The target is an IS200-like transposase from Salinivirgaceae, or possibly one domain of it: MNIQTQSIYHIIFSTLNDENTLVKNGQRVLFKYIWEHLKNKNCELLRINGTANHLHLAVNISPIIPLDALIKDIKQSSTDFIGESHLFPTFAGWQDGYTAFTHSFKEKKELIDYIKKQEEYHQKSTFEEEISQLIKMHGLA

The starting binder is a nanobody, numbered sequentially rather than by an antibody scheme: EVQLVESGGGVVQPGGSLRLSCVASRIRLSGIVMAWYRQTPGNQRDWLATIYFGNYTQYADSVKGRFTVSRDNAKNTVYLQMNSLRPEDTALYYCRDVFRKYWGQGTLVTVSS

Folding the sequences together gives this model.
């Protein structure tokens, strides 16, 4: 292939009304499903993690897929899977909207490390505080 | 082509037990999510139980405590152990690969005197 791209996005979205519906025992199953889904879309999932009410993804996206379309597809596909498998009995869908930022290849390791430590991070900070901090860091005041 | 084949259905008296098997071909069951459903004529398929990774399981309220789902990855088989069967458990029982959305052909369970 003559096309060479690195389009690394940090993607964040939450459950409807930020409700704590993603119980721990089911999280790894959801992560595996999303990984396979993205692979089938020629996107490389670099890291996924989350808490009971939100997900973080680091994704190297395909150059032919609009970001908004990819995120909507992930939400719809995972919603269908959760419902059909009954993975999260109280899940009522994803919150509308998302936060997403680009990262350089040099920032990749730091981004992955940040995503790995979500439980540790949220011992000190709420999801709302995290989003506010990320928005400031990426110049979207 | 992936095939899921259910077996173990039959006629049983109320209060009895049956064990259904779902054997997969051309796909490994390790690392996938399998579910059991049942269907009566004129109705949609009702979810019964799901088995996830690491023996994590969930059950519909109507069968919780009576049915147990399990998996043997070496035999590429998922089981549904059905105890304390009632006439309303009479149905065609299906297994499903929820990740890849494949259905088995079904096995009939009849609970009657």
């Amino acid at each position: 292939m003559n096309i060479q791209t690195q389009s690394i996005y940090h993607i964040i979205f939450s459950t409807l009304n930020d409700e704590n519906t993603l119980v721990k025992n089911g999280q790894r199953v959801l992560f595996k499903y999303i990984w396979e889904h993205l692979k089938n879309k020629n996107c490389e999932l670099l890291r996924i993690n989350g808490t009971a009410n939100h997900l973080h993804l680091a994704v190297n996206i395909s150059p032919i897929i609009p970001l908004d379309a990819l995120i909507k597809d992930i939400k719809q596909s995972s919603t269908d899977f959760i419902g059909e498998s009954h993975l999260f009995p109280t899940f009522a869908g994803w919150q509308d909207g998302y936060t997403a930022f680009t990262h350089s290849f040099k920032e990749k390791k730091e981004l992955i490390d940040y995503i790995k430590k979500q439980e540790e991070y949220h011992q000190k900070s709420t999801f709302e505080e995290e989003i506010s901090q990320l928005i400031k860091m990426h110049g979207l005041a | 082509e992936v095939q899921l084949v259910e077996s173990g259905g039959g006629v049983v008296q109320p209060g009895g037990s049956l064990r259904l098997s779902c054997v997969a071909s051309r796909i490994r069951l390790s690392g996938i999510v399998m579910a059991w459903y049942r269907q009566t004529p004129g109705n949609q398929r009702d979810w019964l139980a799901t088995i996830y990774f690491g023996n994590y399981t969930q059950y519909a309220d109507s069968v919780k405590g009576r049915f147990t789902v399990s998996r043997d990855n070496a035999k590429n088989t998922v089981y549904l152990q059905m105890n304390s069967l009632r006439p309303e458990d009479t149905a065609l029982y299906y297994c499903r690969d929820v990740f890849r959305k494949y259905w088995g052909q079904g096995t009939l369970v009849t609970v009657s005197s």

The site spans the target's helical residues N25, G26, R28, V29, K32, Y33, F81, E84 and S85, and loop residues V23, H86, L87 and P89. At the outset, the binder's CDR2 lies against V29 and hydrogen-bonds to the backbone from S85 to L87. Its CDR3 covers F81 and forms salt bridges with E84 and nearby E36. Every structure and every change in binding here comes from computation, with nothing measured at the bench. Each candidate is built from the best design so far, the incumbent, and compared with it.

We begin with two CDR2 mutations, Y52L and Q58T, and predicted binding is much weaker. In the incumbent, Y52 rests on the target's V29, S85 and L87, and both Y52 and Q58 hydrogen-bond to its backbone. The candidate cannot be placed reliably. Shorter side chains may fail to reach that surface, though we cannot separate their effects.

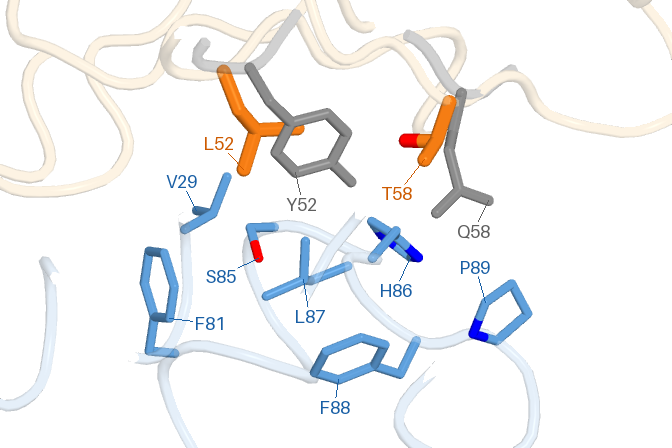
Y52L and Q58T near the target's V29 and S85 to P89, with old side chains gray, new ones orange and target residues blue. Each close-up shows one of several predicted models, with close polar atoms joined by dashes; a bond that most other predictions lack is treated as absent in the text.

Next come Y52F and R100N, which come out ahead in the prediction. Phenylalanine keeps the packing on the target's V29, S85 and L87 but gives up tyrosine's hydrogen bonds. CDR3's N100 loses the salt bridge to the target's E36, and the binder's Q58 loses its bond to L87. These losses do not explain a gain, but they suggest the ring at 52 matters more than its hydroxyl. This becomes the incumbent.

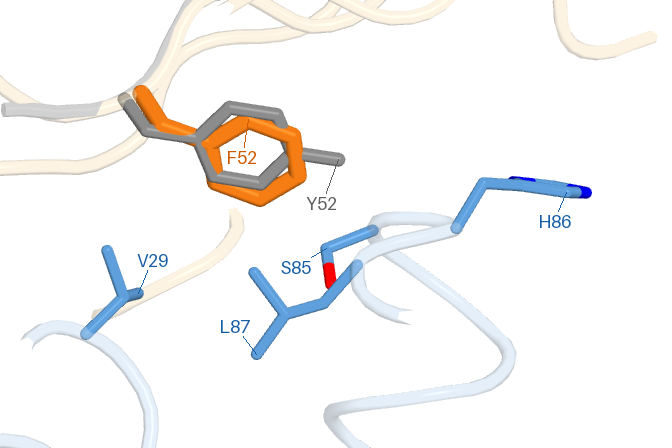
Y52F beside the target's V29, S85, H86 and L87.

With T50Y, Y56N, Q58I and F99E, the predicted effect is strongly negative. No dependable pose emerges. The mutations replace T50's hydrogen-bonding group at the target's S85, Y56's ring on N25 and G26, and Q58's side chain on P89. They also put a charge where F99 lay against the target's Y33 and F81. Any of these could be costly.

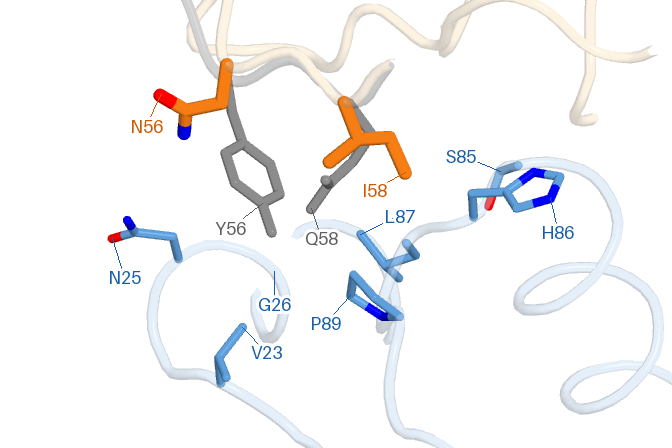
Y56N and Q58I, laid onto the incumbent's pose, near the target's N25, G26, L87 and P89.

F52H with F99P falls far behind in the prediction. Histidine touches the same target residues as phenylalanine, but it is more polar and may suit V29 and L87 less well. Proline keeps contact with the target's Y33 and F81, loses K32 and E36, and could constrain CDR3. The binder's Q58 gains backbone hydrogen bonds, yet the incumbent stays.

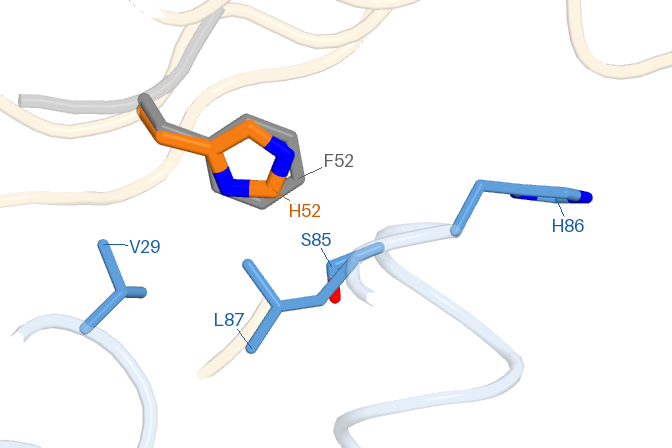
F52H beside the target's V29, S85, H86 and L87.

Now take I32A and F99V: predicted binding is stronger. The binder's position 32, in CDR1, has no lasting target contact before or after. Valine at 99 holds on to the target's Y33 and F81 while releasing K32 and E36, and the binder's Q58 regains its bond to L87. Proline kept the same two contacts, so contacts alone cannot explain the result, but a compact hydrophobic side chain appears sufficient here. Both mutations carry forward.

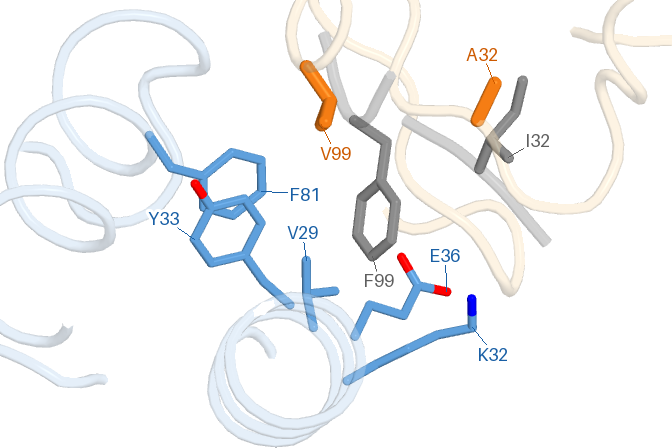
F99V and I32A, with the target's V29, K32, Y33, E36 and F81.

The combination V33Y, F53Q, Q58W and R96H has a large negative predicted effect. New contacts do form: tryptophan spreads over the target's V29 and S85 to L87, the new tyrosine reaches the target's Y33, and histidine hydrogen-bonds to E84. But the pose shifts, the binder's F52 leaves S85 and L87, and Q53 only grazes K32, where F53 packed on the target's R28, V29 and K32. The added bulk may displace a better arrangement.

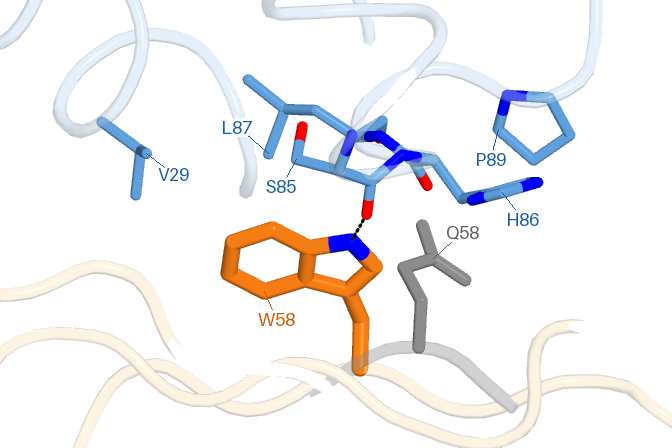
Q58W with the target's V29, S85, H86, L87 and P89.

For F52Q and F53Y, predicted binding is far weaker, and the model finds no convincing placement. Both original phenylalanines lean on the target's V29. Making this pair more polar plausibly undermines that hydrophobic contact, with the loss of the ring at 52 the more drastic change.

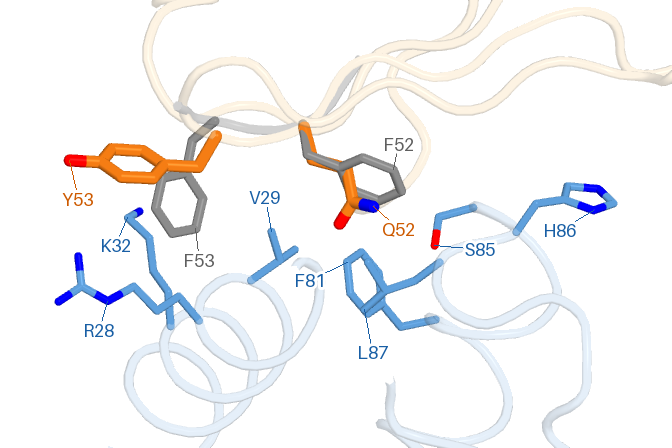
F52Q and F53Y, laid onto the incumbent's pose, near the target's R28, V29, K32 and L87.

G31D, V33I, F52T and Y56F together land well behind in the prediction. In CDR1, aspartate gains a salt bridge to the target's K32, and isoleucine adds V29 to its contact with F81. F56 packs where tyrosine did. Threonine at 52, however, keeps only V29 and loses S85 and L87, which makes it the likeliest culprit.

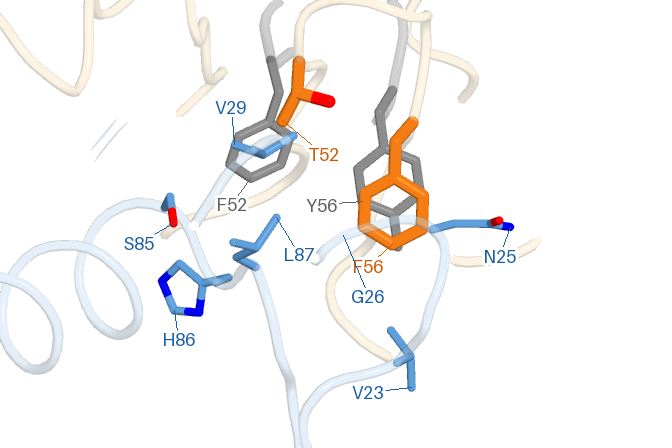
Y56F and F52T near the target's N25, G26, V29, S85 and L87.

Next we have R28S, F52H, Q58I and V99P, with a sharply negative predicted effect. The pose is too uncertain to read. The binder's R28 had no persistent contact to lose, whereas isoleucine cannot supply Q58's side-chain hydrogen bond to the target's L87. Histidine at 52 and proline at 99 have also fared poorly together before.

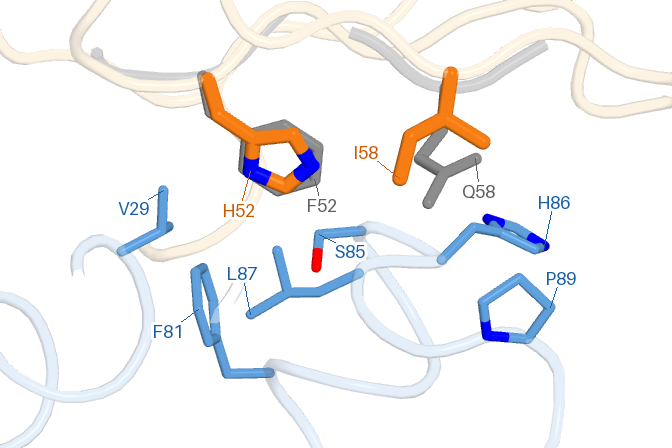
F52H and Q58I near the target's V29, S85, L87 and P89.

Y56V and V98K leave predicted binding much weaker, again without a trustworthy pose. Valine probably cannot span the target's N25, G26 and L87 as Y56 does. Lysine might seem a natural partner for the target's E84, but it replaces a small valine packed against E84 and S85, and may not fit.

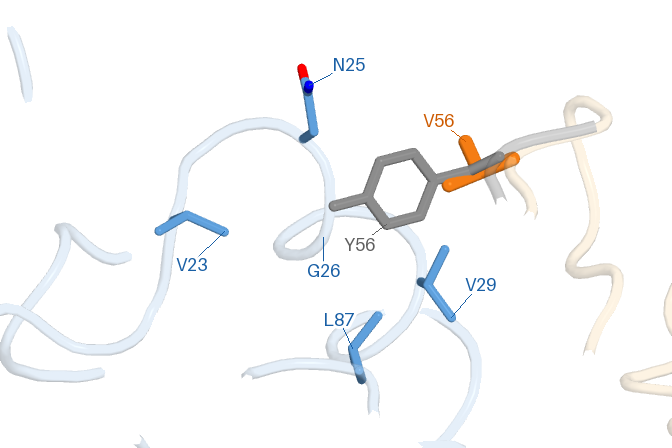
Y56V with the target's V23, N25, G26, V29 and L87.

With L29I, V33T, F52Y and N100R, predicted binding is essentially unchanged. Tyrosine at 52 restores the hydrogen bonds to the target's backbone from S85 to L87, and threonine sits on F81 as valine did. The binder's positions 29 and 100 make no stable contact either way. The extra bonds bring no net benefit in this combination, and we keep the incumbent.

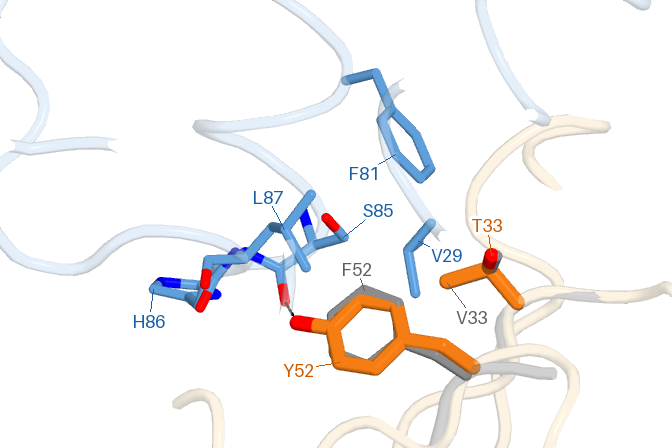
F52Y and V33T with the target's V29, F81 and S85 to L87.

G31A and Y56R come out far behind in the prediction. Alanine, like glycine, only brushes the target's K32. Arginine hydrogen-bonds to N25 but gives up tyrosine's packing on G26 and L87, and the binder's Q58 leaves P89. Even with a new salt bridge from the binder's R96 to E84, polar contacts seem a poor substitute for the ring.

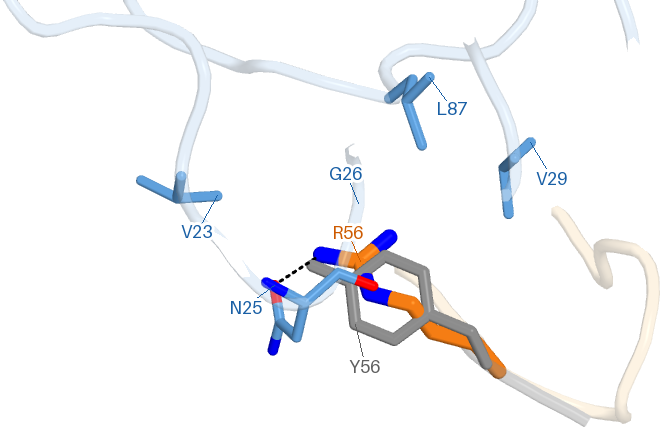
Y56R with the target's V23, N25, G26, V29 and L87.

The predicted effect of G31R, T50V, Y56F and Q58P is heavily negative. With no reliable pose, we can reason only from the incumbent. Valine and proline remove the side chains that hydrogen-bond to the target's S85 and L87, and arginine brings positive charge near its K32. F56 kept its packing earlier, so it is a less obvious suspect.

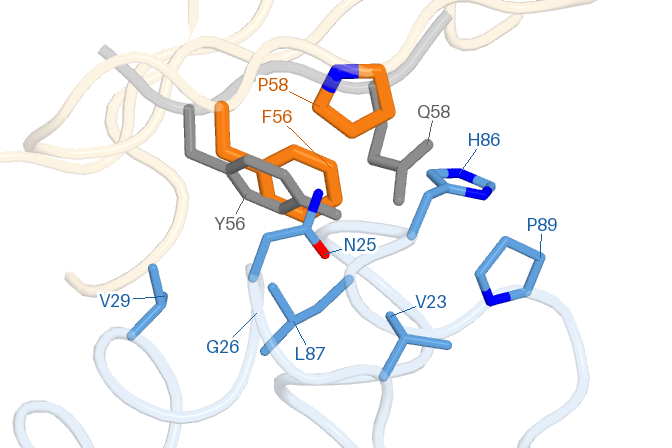
Y56F and Q58P near the target's N25, G26, L87 and P89.

In CDR3, R96M and V98A make predicted binding far weaker. Methionine, like arginine, hardly meets the target's E84. Alanine keeps S85 but loses valine's packing on E84, which the binder's K101 now touches. The contact changes are modest for such a drop; lost charge near E84 or looser packing may contribute.

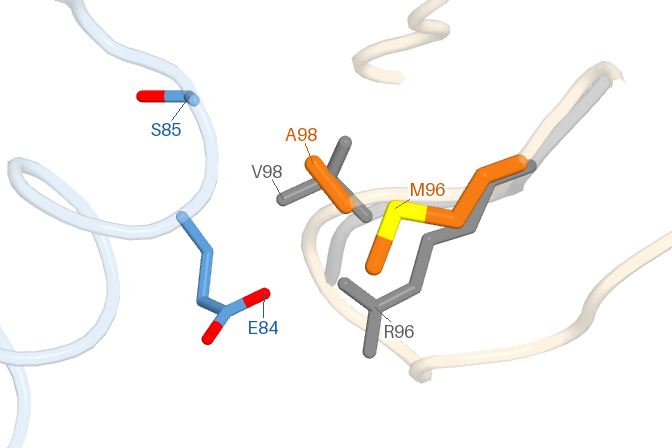
V98A and R96M beside the target's E84 and S85.

Then R28S, V33T, G54N and N100R come out ahead in the prediction. Threonine stays on the target's F81, CDR2's N54 lightly touches the target's R28 and V29, and the binder's Q58 adds packing on L87. The binder's positions 28 and 100 remain without lasting contacts. V33T and N100R appeared earlier in a neutral candidate, which hints at the other two mutations, though neither is isolated. All four are kept.

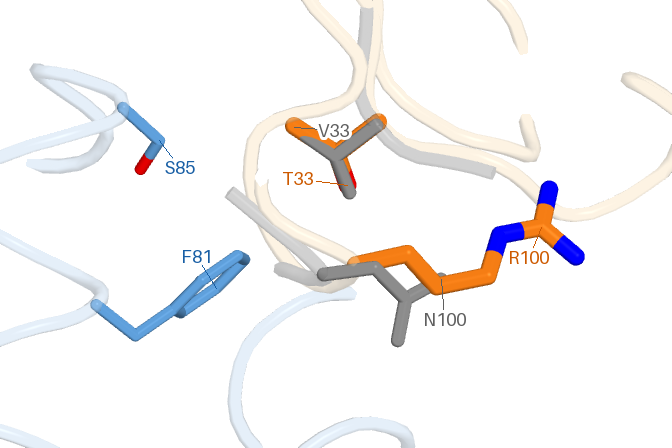
V33T and N100R, with the target's F81 and S85.

That candidate is the best overall, far ahead of the start in predicted binding and with a confidently modelled interface. It carries R28S, I32A, V33T, Y52F, G54N and F99V, with position 100 back to arginine: EVQLVESGGGVVQPGGSLRLSCVASRISLSGATMAWYRQTPGNQRDWLATIFFNNYTQYADSVKGRFTVSRDNAKNTVYLQMNSLRPEDTALYYCRDVVRKYWGQGTLVTVSS

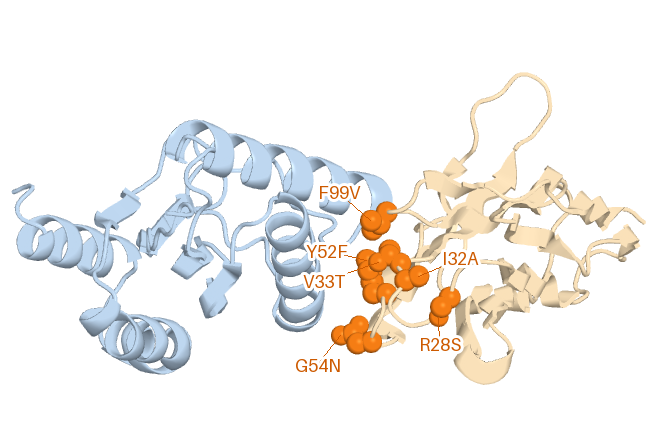
The final complex, with the target pale blue, the binder pale orange and side chains that differ from the start as orange spheres.

So what does this target want? Mutations always came in groups, so these preferences are inferences. The predictions favor an aromatic CDR2: phenylalanine or tyrosine at 52 against the target's V29, S85 and L87, phenylalanine at 53 on V29 and K32, and tyrosine at 56 across N25, G26 and L87. Beside these rings, the binder's T50 and Q58 hydrogen-bond to the target's backbone, and framework W47 rests on H86.

Around the target's F81, compact side chains do well: valine or threonine at binder position 33, and valine at 99. The binder's V98 fits against E84 and S85, while in the final model its K101 pairs with E84 and its G31 backbone bonds to K32. A salt bridge to the target's E36 appears dispensable.

The predictions argue against small or more polar replacements at binder position 52 other than tyrosine, losing the ring at 56, replacing Q58 or V98, and proline or glutamate at 99. They favor preserving the existing packing over trading it for new hydrogen bonds or salt bridges.